Designing a minibinder against L-2,4-diaminobutyric acid acetyltransferase

The target is L-2,4-diaminobutyric acid acetyltransferase from Actinomycetes, an enzyme of ectoine biosynthesis. The site combines strand residues and neighbouring loops with a proline-rich stretch near the end of the chain. A helical binder of 75 residues meets it mainly through its second and third helices.

Target sequence: MLPFNEVPHAPVRDTTTIRPPAASHGADMWRVARDSDELDLNSSYKYMLFARDFARTCRVAVVGDRVVAFVLGYRRPEAPERLFVWQIAVDEDHRGAGLAGRLLDDLVTVGDTESPVVFVETTITDDNTASQRLFAAFAERRSAPNEVSDLFDGPDFPDRHDAERLHRIGPIPSPVRG

Starting binder: MSALERARERLAGFDPEGMPPEQQRAAEALIDAIIRYYEDPRIRAQARALLRYLEREGDPDDAAFFRSIIEELDR

In silico complex, binder last:
Amino acid sequence: MLPFNEVPHAPVRDTTTIRPPAASHGADMWRVARDSDELDLNSSYKYMLFARDFARTCRVAVVGDRVVAFVLGYRRPEAPERLFVWQIAVDEDHRGAGLAGRLLDDLVTVGDTESPVVFVETTITDDNTASQRLFAAFAERRSAPNEVSDLFDGPDFPDRHDAERLHRIGPIPSPVRG
Amino acid sequence: MSALERARERLAGFDPEGMPPEQQRAAEALIDAIIRYYEDPRIRAQARALLRYLEREGDPDDAAFFRSIIEELDR
């Protein structure tokens, strides 16, 4: 028989914690990106700077002491109500459990009542169907439009790079609805 | 008459027709947030964020209209 304080429908010991990164998590985020299917691994220095300077717009998923997923983003300086999501990565062993979606949800809903996110923006290449589904599902959960437009064409890049299309999700509705 | 009742009357006269689609959706979301302005601090924050968006990217007369309503609600 279950003790009276253990509810059958509530998980009690979920070991996955989603939080802003600590500065020390920069190296861990780099490892997750290196070990993922990401096409463009950035220098470890960039992940370390994001963990230090942009923690409020980033999240890590931690199981035990191990970072297993992250999202990196920033508020656009000229339009701070717009959160640009730069990169999401999930360790291979933790894929298929909705962790990337949980990172996005946490990033947008947790926090400062004085500075809400109104738009989520990201760029996605045409062949990245996993990211396209991820952000479409996010928009659907938020009851928000998802507009797709051209941003950077392949020839605009000085190196070999596929076109990056802008996905703009919003306005994200008020958190309380009557 | 309360500030909210005055806001509802002013908003009834606002026509979003002709706005660019993203701005129209933001104006509609802003109207909803204004109607619910005193229900939750998060709704107030959303209204202010939507207003800042319209001030930056929208028609200045539309932005000033919404600004004046929010300023009255904040008194």

All structures and binding outcomes here are computed, and none is measured in an experiment. Each variant is made from, and compared with, the best design so far, which we call the reference.

1. Consider A29L. Relative to the starting binder, predicted affinity is greatly raised. Ala29, in the binder's second helix, only grazes target Pro171, whereas leucine lies against both Pro171 and Pro173, and binder Ala26 now meets Pro171 too. Proline rings offer nonpolar surface, and covering it probably outweighs the salt bridges lost from binder Glu22 to target Arg82 and from binder Arg25 to target Glu147. This variant becomes the reference.

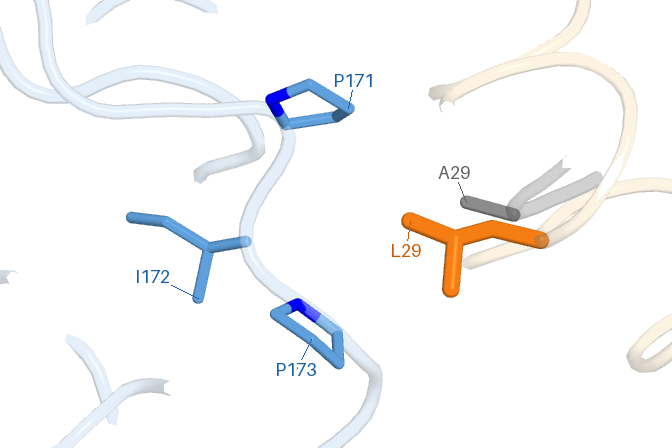
A29L beside target Pro171, Ile172 and Pro173, with the old side chain gray, the new one orange and target residues blue. Each close-up shows one of several predicted models, with close polar atoms joined by dashes; the text counts only contacts that most of the models share.

2. D40S with E57S is expected to weaken the complex. The binder's loop residue Asp40 rests on target Val176; serine does not, and binder Arg42 and Ile43 also leave that valine. In the third helix, Ser57 gives up the glutamate's salt bridge to target Arg82. Either loss could matter, and the reference stands.

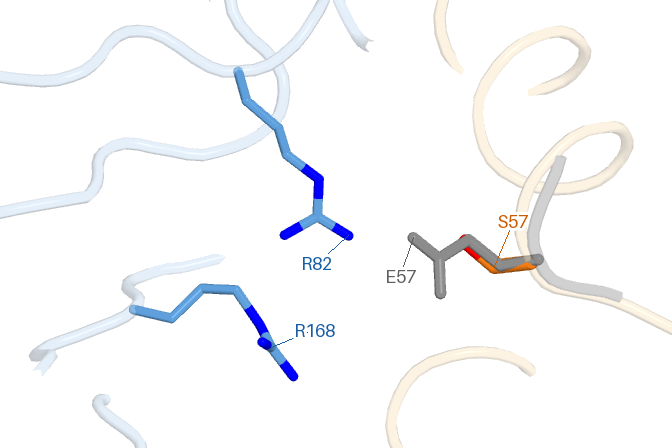
E57S with target Arg82 and Arg168.

3. The A26G variant is predicted to bind far less tightly than the reference. Glycine lacks the methyl group that sits on target Pro171, and binder Glu22, a turn away, loses its contacts with target Phe119 and Arg168. Glycine also favors helices less than alanine does, so this part of the second helix may loosen. We keep Ala26.

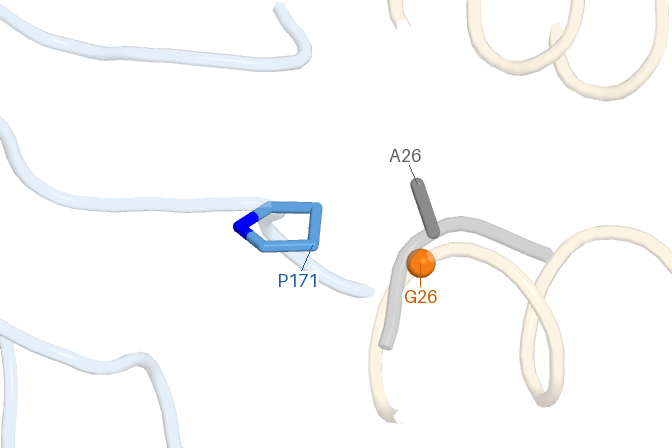
A26G next to target Pro171.

4. Consider D40N with E57S. Computed affinity is lowered. Asparagine is close to aspartate in size, yet it makes no lasting contact with target Val176, and Ser57 again only brushes target Arg82. This time binder Arg42 and Ile43 hold their places. The missing salt bridge is a plausible shared cause, but position 40 changes in both variants. Neither mutation is kept.

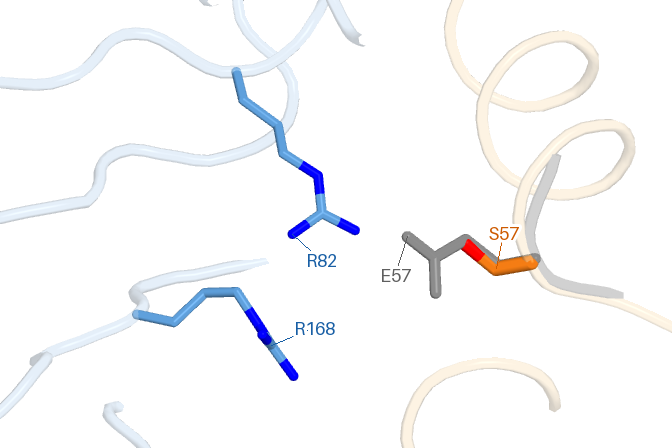
E57S, from the variant with D40N, near target Arg82 and Arg168.

5. E22K with R56E is expected to weaken the complex greatly. In the reference, binder Glu22 pairs with target Arg168 and binder Arg56 with target Glu81. Reversing both charges would put like charges together at each place, which may explain the result. The variant cannot be placed reliably on the target, so its contacts are unknown, and it is set aside.

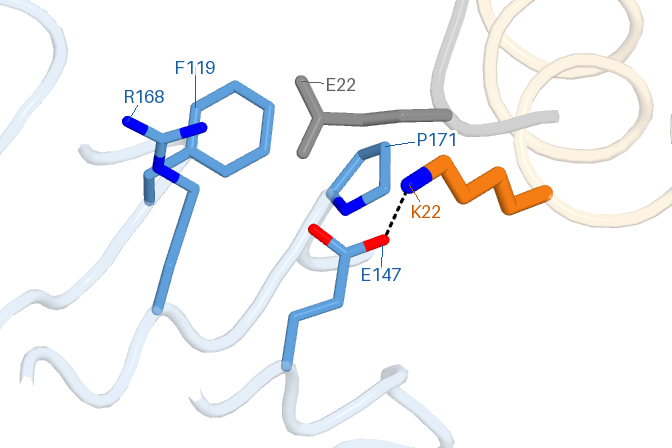
E22K with target Phe119, Glu147, Arg168 and Pro171.

6. The variant carrying E22D and L50V binds far less tightly than the reference in the prediction. Binder Asp22 keeps the salt bridge to target Arg168 but, being a methylene shorter, no longer lies on target Phe119. Val50, in the binder's third helix, meets target Val118 more closely than leucine does, and binder Arg25 regains target Glu147. Lost cover on Phe119 may outweigh these gains, though this variant cannot separate the mutations. The reference stays.

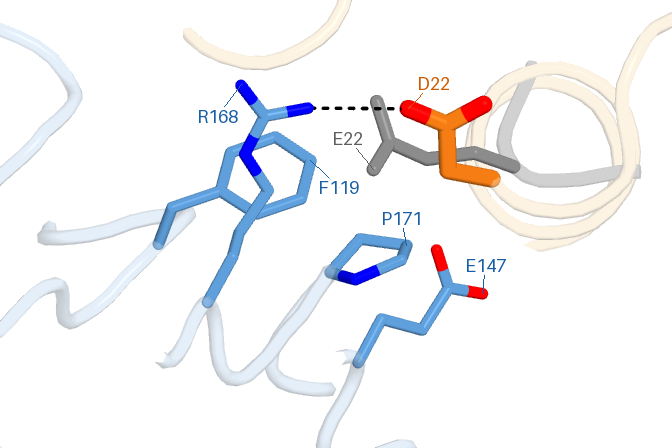
E22D with target Phe119, Glu147, Arg168 and Pro171.

7. Consider A49S with E57W. Modelled affinity falls. Binder Ser49 stays against target Pro116 and adds a hydrogen bond to its backbone. Binder Trp57 lies on target Ala79 and Arg82 and hydrogen-bonds to Glu81, but cannot form a salt bridge. The new contacts may not repay the lost charge pair, or the cost of stripping water from a serine hydroxyl. Both mutations are dropped.

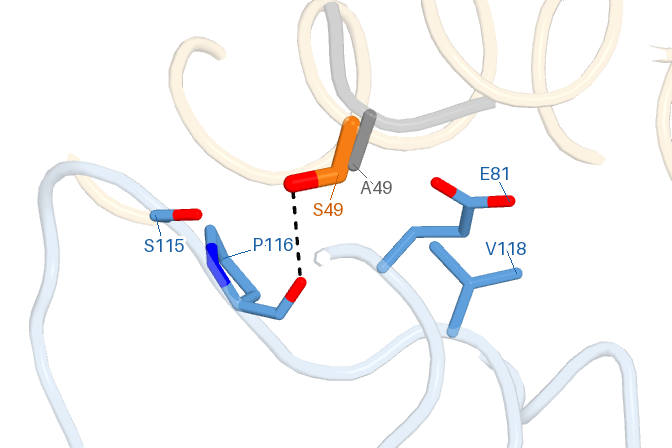
A49S among target Glu81, Ser115, Pro116 and Val118.

8. E22M with A49P is expected to leave the strength of the complex about unchanged. Binder Met22 gives up the salt bridge but spreads over target Phe119, Pro145, Glu147, Arg168 and Gly170. Binder Pro49 touches target Glu81 and Val118 as well as Pro116, although proline usually strains a helix. Reach may matter more than negative charge at position 22, or the two mutations may offset each other. The reference is retained.

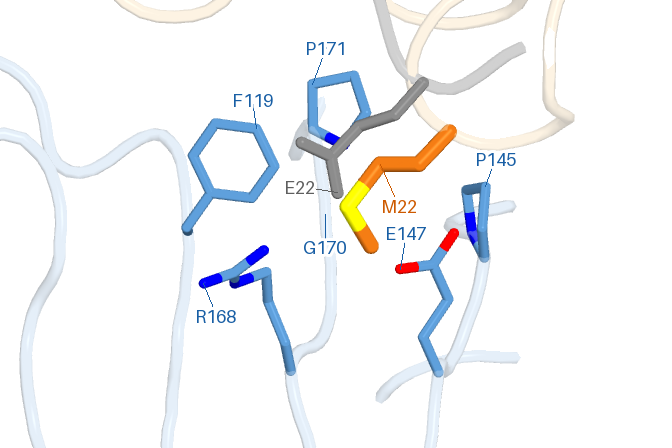
E22M with target Phe119, Pro145, Glu147, Arg168 and Gly170.

9. The variant with Q46Y and D59E is predicted to bind more tightly than the reference. In the binder's third helix, Tyr46 preserves the glutamine's hydrogen bond to the backbone of target Ile172, adds one to the backbone of Ser174, and extends its contact to Val118 and Pro173. An aromatic ring with a polar tip suits this mix of nonpolar surface and exposed backbone. Binder loop position 59 has no steady contact before or after, so tyrosine is the likelier contributor, though it is not tested alone. Both mutations enter the reference.

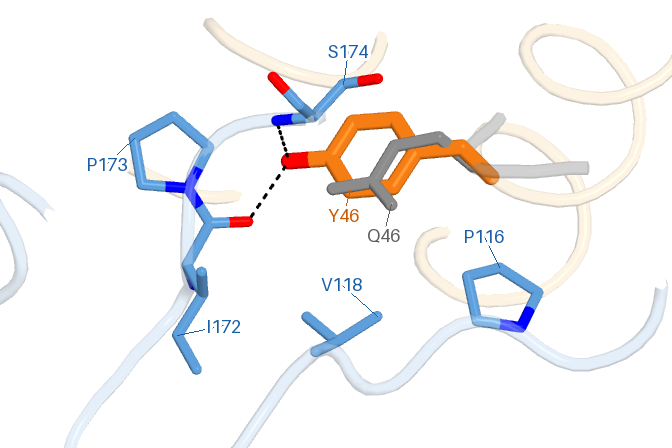
Q46Y among target Pro116, Val118, Ile172, Pro173 and Ser174.

10. Consider L50V with I70V. Predicted affinity is raised. Binder Val50 settles onto target Val118, which leucine only skims, and binder Ala49 meets target Pro116. Binder Tyr46 gives up Val118 and its hydrogen bond to Ser174. Position 70, in the binder's fourth helix, stays off the target, so any effect there is presumably indirect. Both mutations are carried forward. Since L50V is accommodated here, E22D is the likelier cause of the drop in variant 6, although the backgrounds differ.

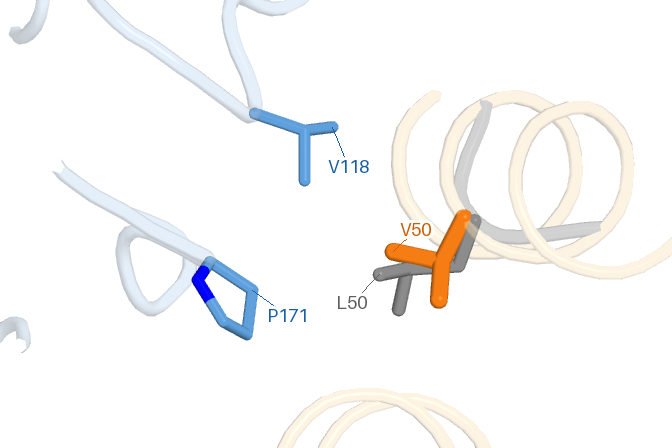
L50V with target Val118 and Pro171.

11. R42V is expected to leave the complex about as strong as before. Early in the binder's third helix, valine keeps the arginine's contacts with target Thr113 and Val176 and adds Pro175, while binder Ala49 slips off target Pro116. The position seems to supply packing, with little need for charge. Arg42 remains.

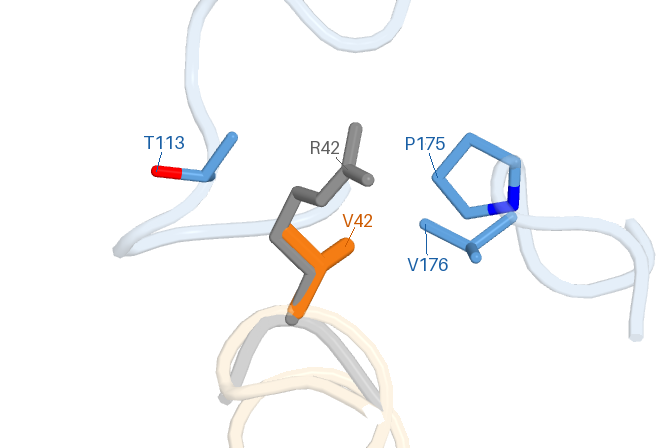
R42V near target Thr113, Pro175 and Val176.

12. The L29A variant is computed to bind less tightly than the reference. Alanine cannot span target Pro171 and Pro173, and binder Ala26 loses Pro171 with it. Binder Glu22 and Tyr53 gain contact with target Arg82, evidently without making up the difference. This reversal of variant 1 supports the value of covering the prolines, and Leu29 stays.

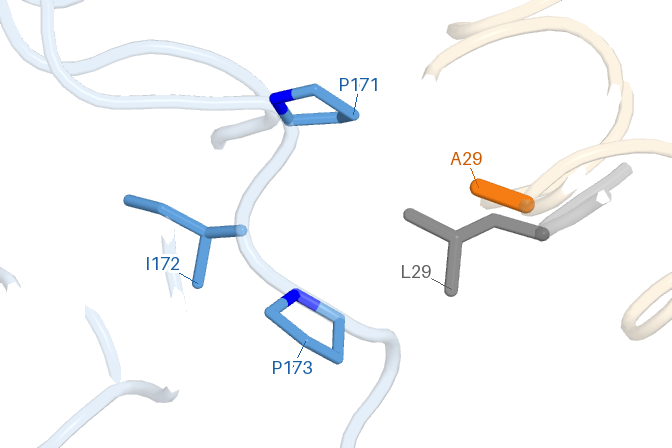
L29A beside target Pro171, Ile172 and Pro173.

13. Consider R36N. Predicted affinity is neither raised nor lowered appreciably. Arg36, in the binder's second helix, hydrogen-bonds to the backbone of target Val176 and Arg177, while the shorter asparagine just reaches Gly178. Bonds to an exposed chain end may be worth little because water can replace them. The reference is unchanged.

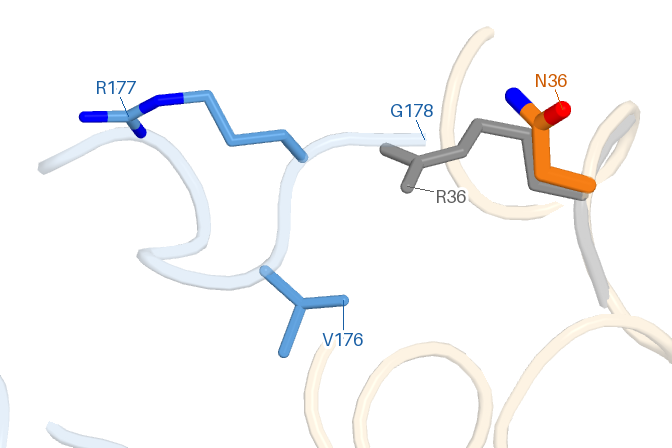
R36N with target Val176, Arg177 and Gly178.

14. Y46S with V50R is expected to weaken the complex severely. Serine removes the binder ring that lies on target Pro116, Ile172, Pro173 and Ser174, and arginine brings a long, charged side chain to the spot facing target Val118. Either could disrupt this largely nonpolar patch. No dependable bound arrangement emerges, so that explanation rests on the reference structure. The variant is discarded.

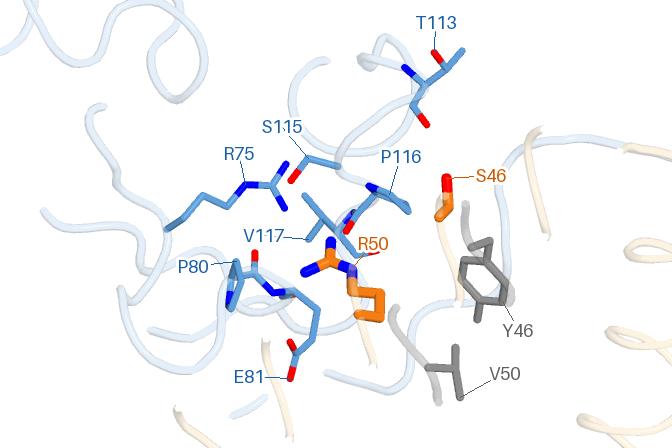
Y46S and V50R laid onto the reference pose, with target residues including Pro80, Glu81, Thr113 and Pro116.

15. The variant with D40F and E57Q is predicted to bind much less tightly than the reference. Binder Glu57 now pairs with both target Arg82 and Arg168, and neutral glutamine hardly meets Arg82. Binder Phe40 finds no stable contact, binder Arg36 and Arg42 let go of target Val176, and binder Ala26 leaves Pro171. A new salt bridge from binder Arg52 to target Glu81 appears not to compensate. Neither mutation can be singled out, and neither is kept.

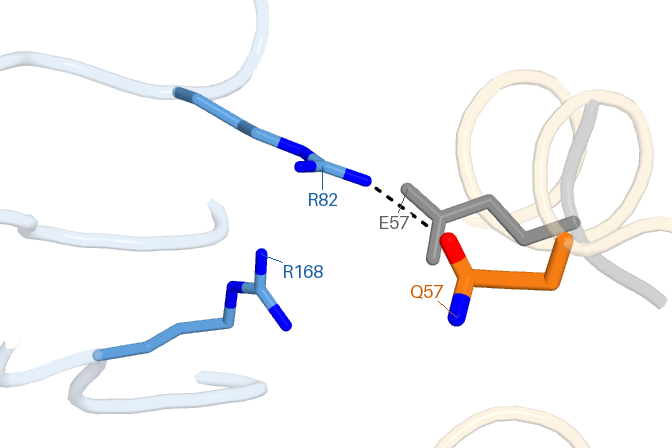
E57Q with target Arg82 and Arg168.

The best design overall is variant 10, which carries A29L, Q46Y, L50V, D59E and I70V. It is predicted to bind far more tightly than the starting binder, with a confidently modelled interface.

Final binder: MSALERARERLAGFDPEGMPPEQQRAAELLIDAIIRYYEDPRIRAYARAVLRYLEREGEPDDAAFFRSIVEELDR

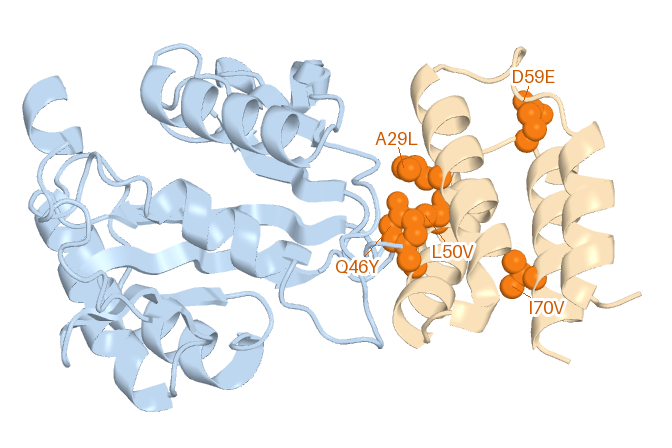
The final complex, with the target pale blue, the binder pale orange and the side chains that differ from the start as orange spheres.

The predictions favor, above all, nonpolar cover for the target's prolines. Leucine at binder position 29 spans Pro171 and Pro173, with alanine at 26 beside it, and these are the preferences backed by single mutations. Tyrosine at binder position 46, along the target's Ile172 to Ser174, and valine at 50, against Val118, also appear favorable, though each arrives with a second mutation.

Around this core, the predictions favor a side chain at binder position 22 long enough to reach target Phe119, such as glutamate or perhaps methionine. They also favor keeping binder Glu57 opposite target Arg82 and Arg168, Arg56 opposite Glu81, and Asp40 by Val176, although none of these is changed alone. Binder positions 36 and 42 tolerate the substitutions tried. The changes to avoid are shrinking position 26 or 29 and, on the evidence of paired mutations, shortening 22, reversing the charges at 22 and 56, neutralizing 57, or putting serine and arginine at 46 and 50.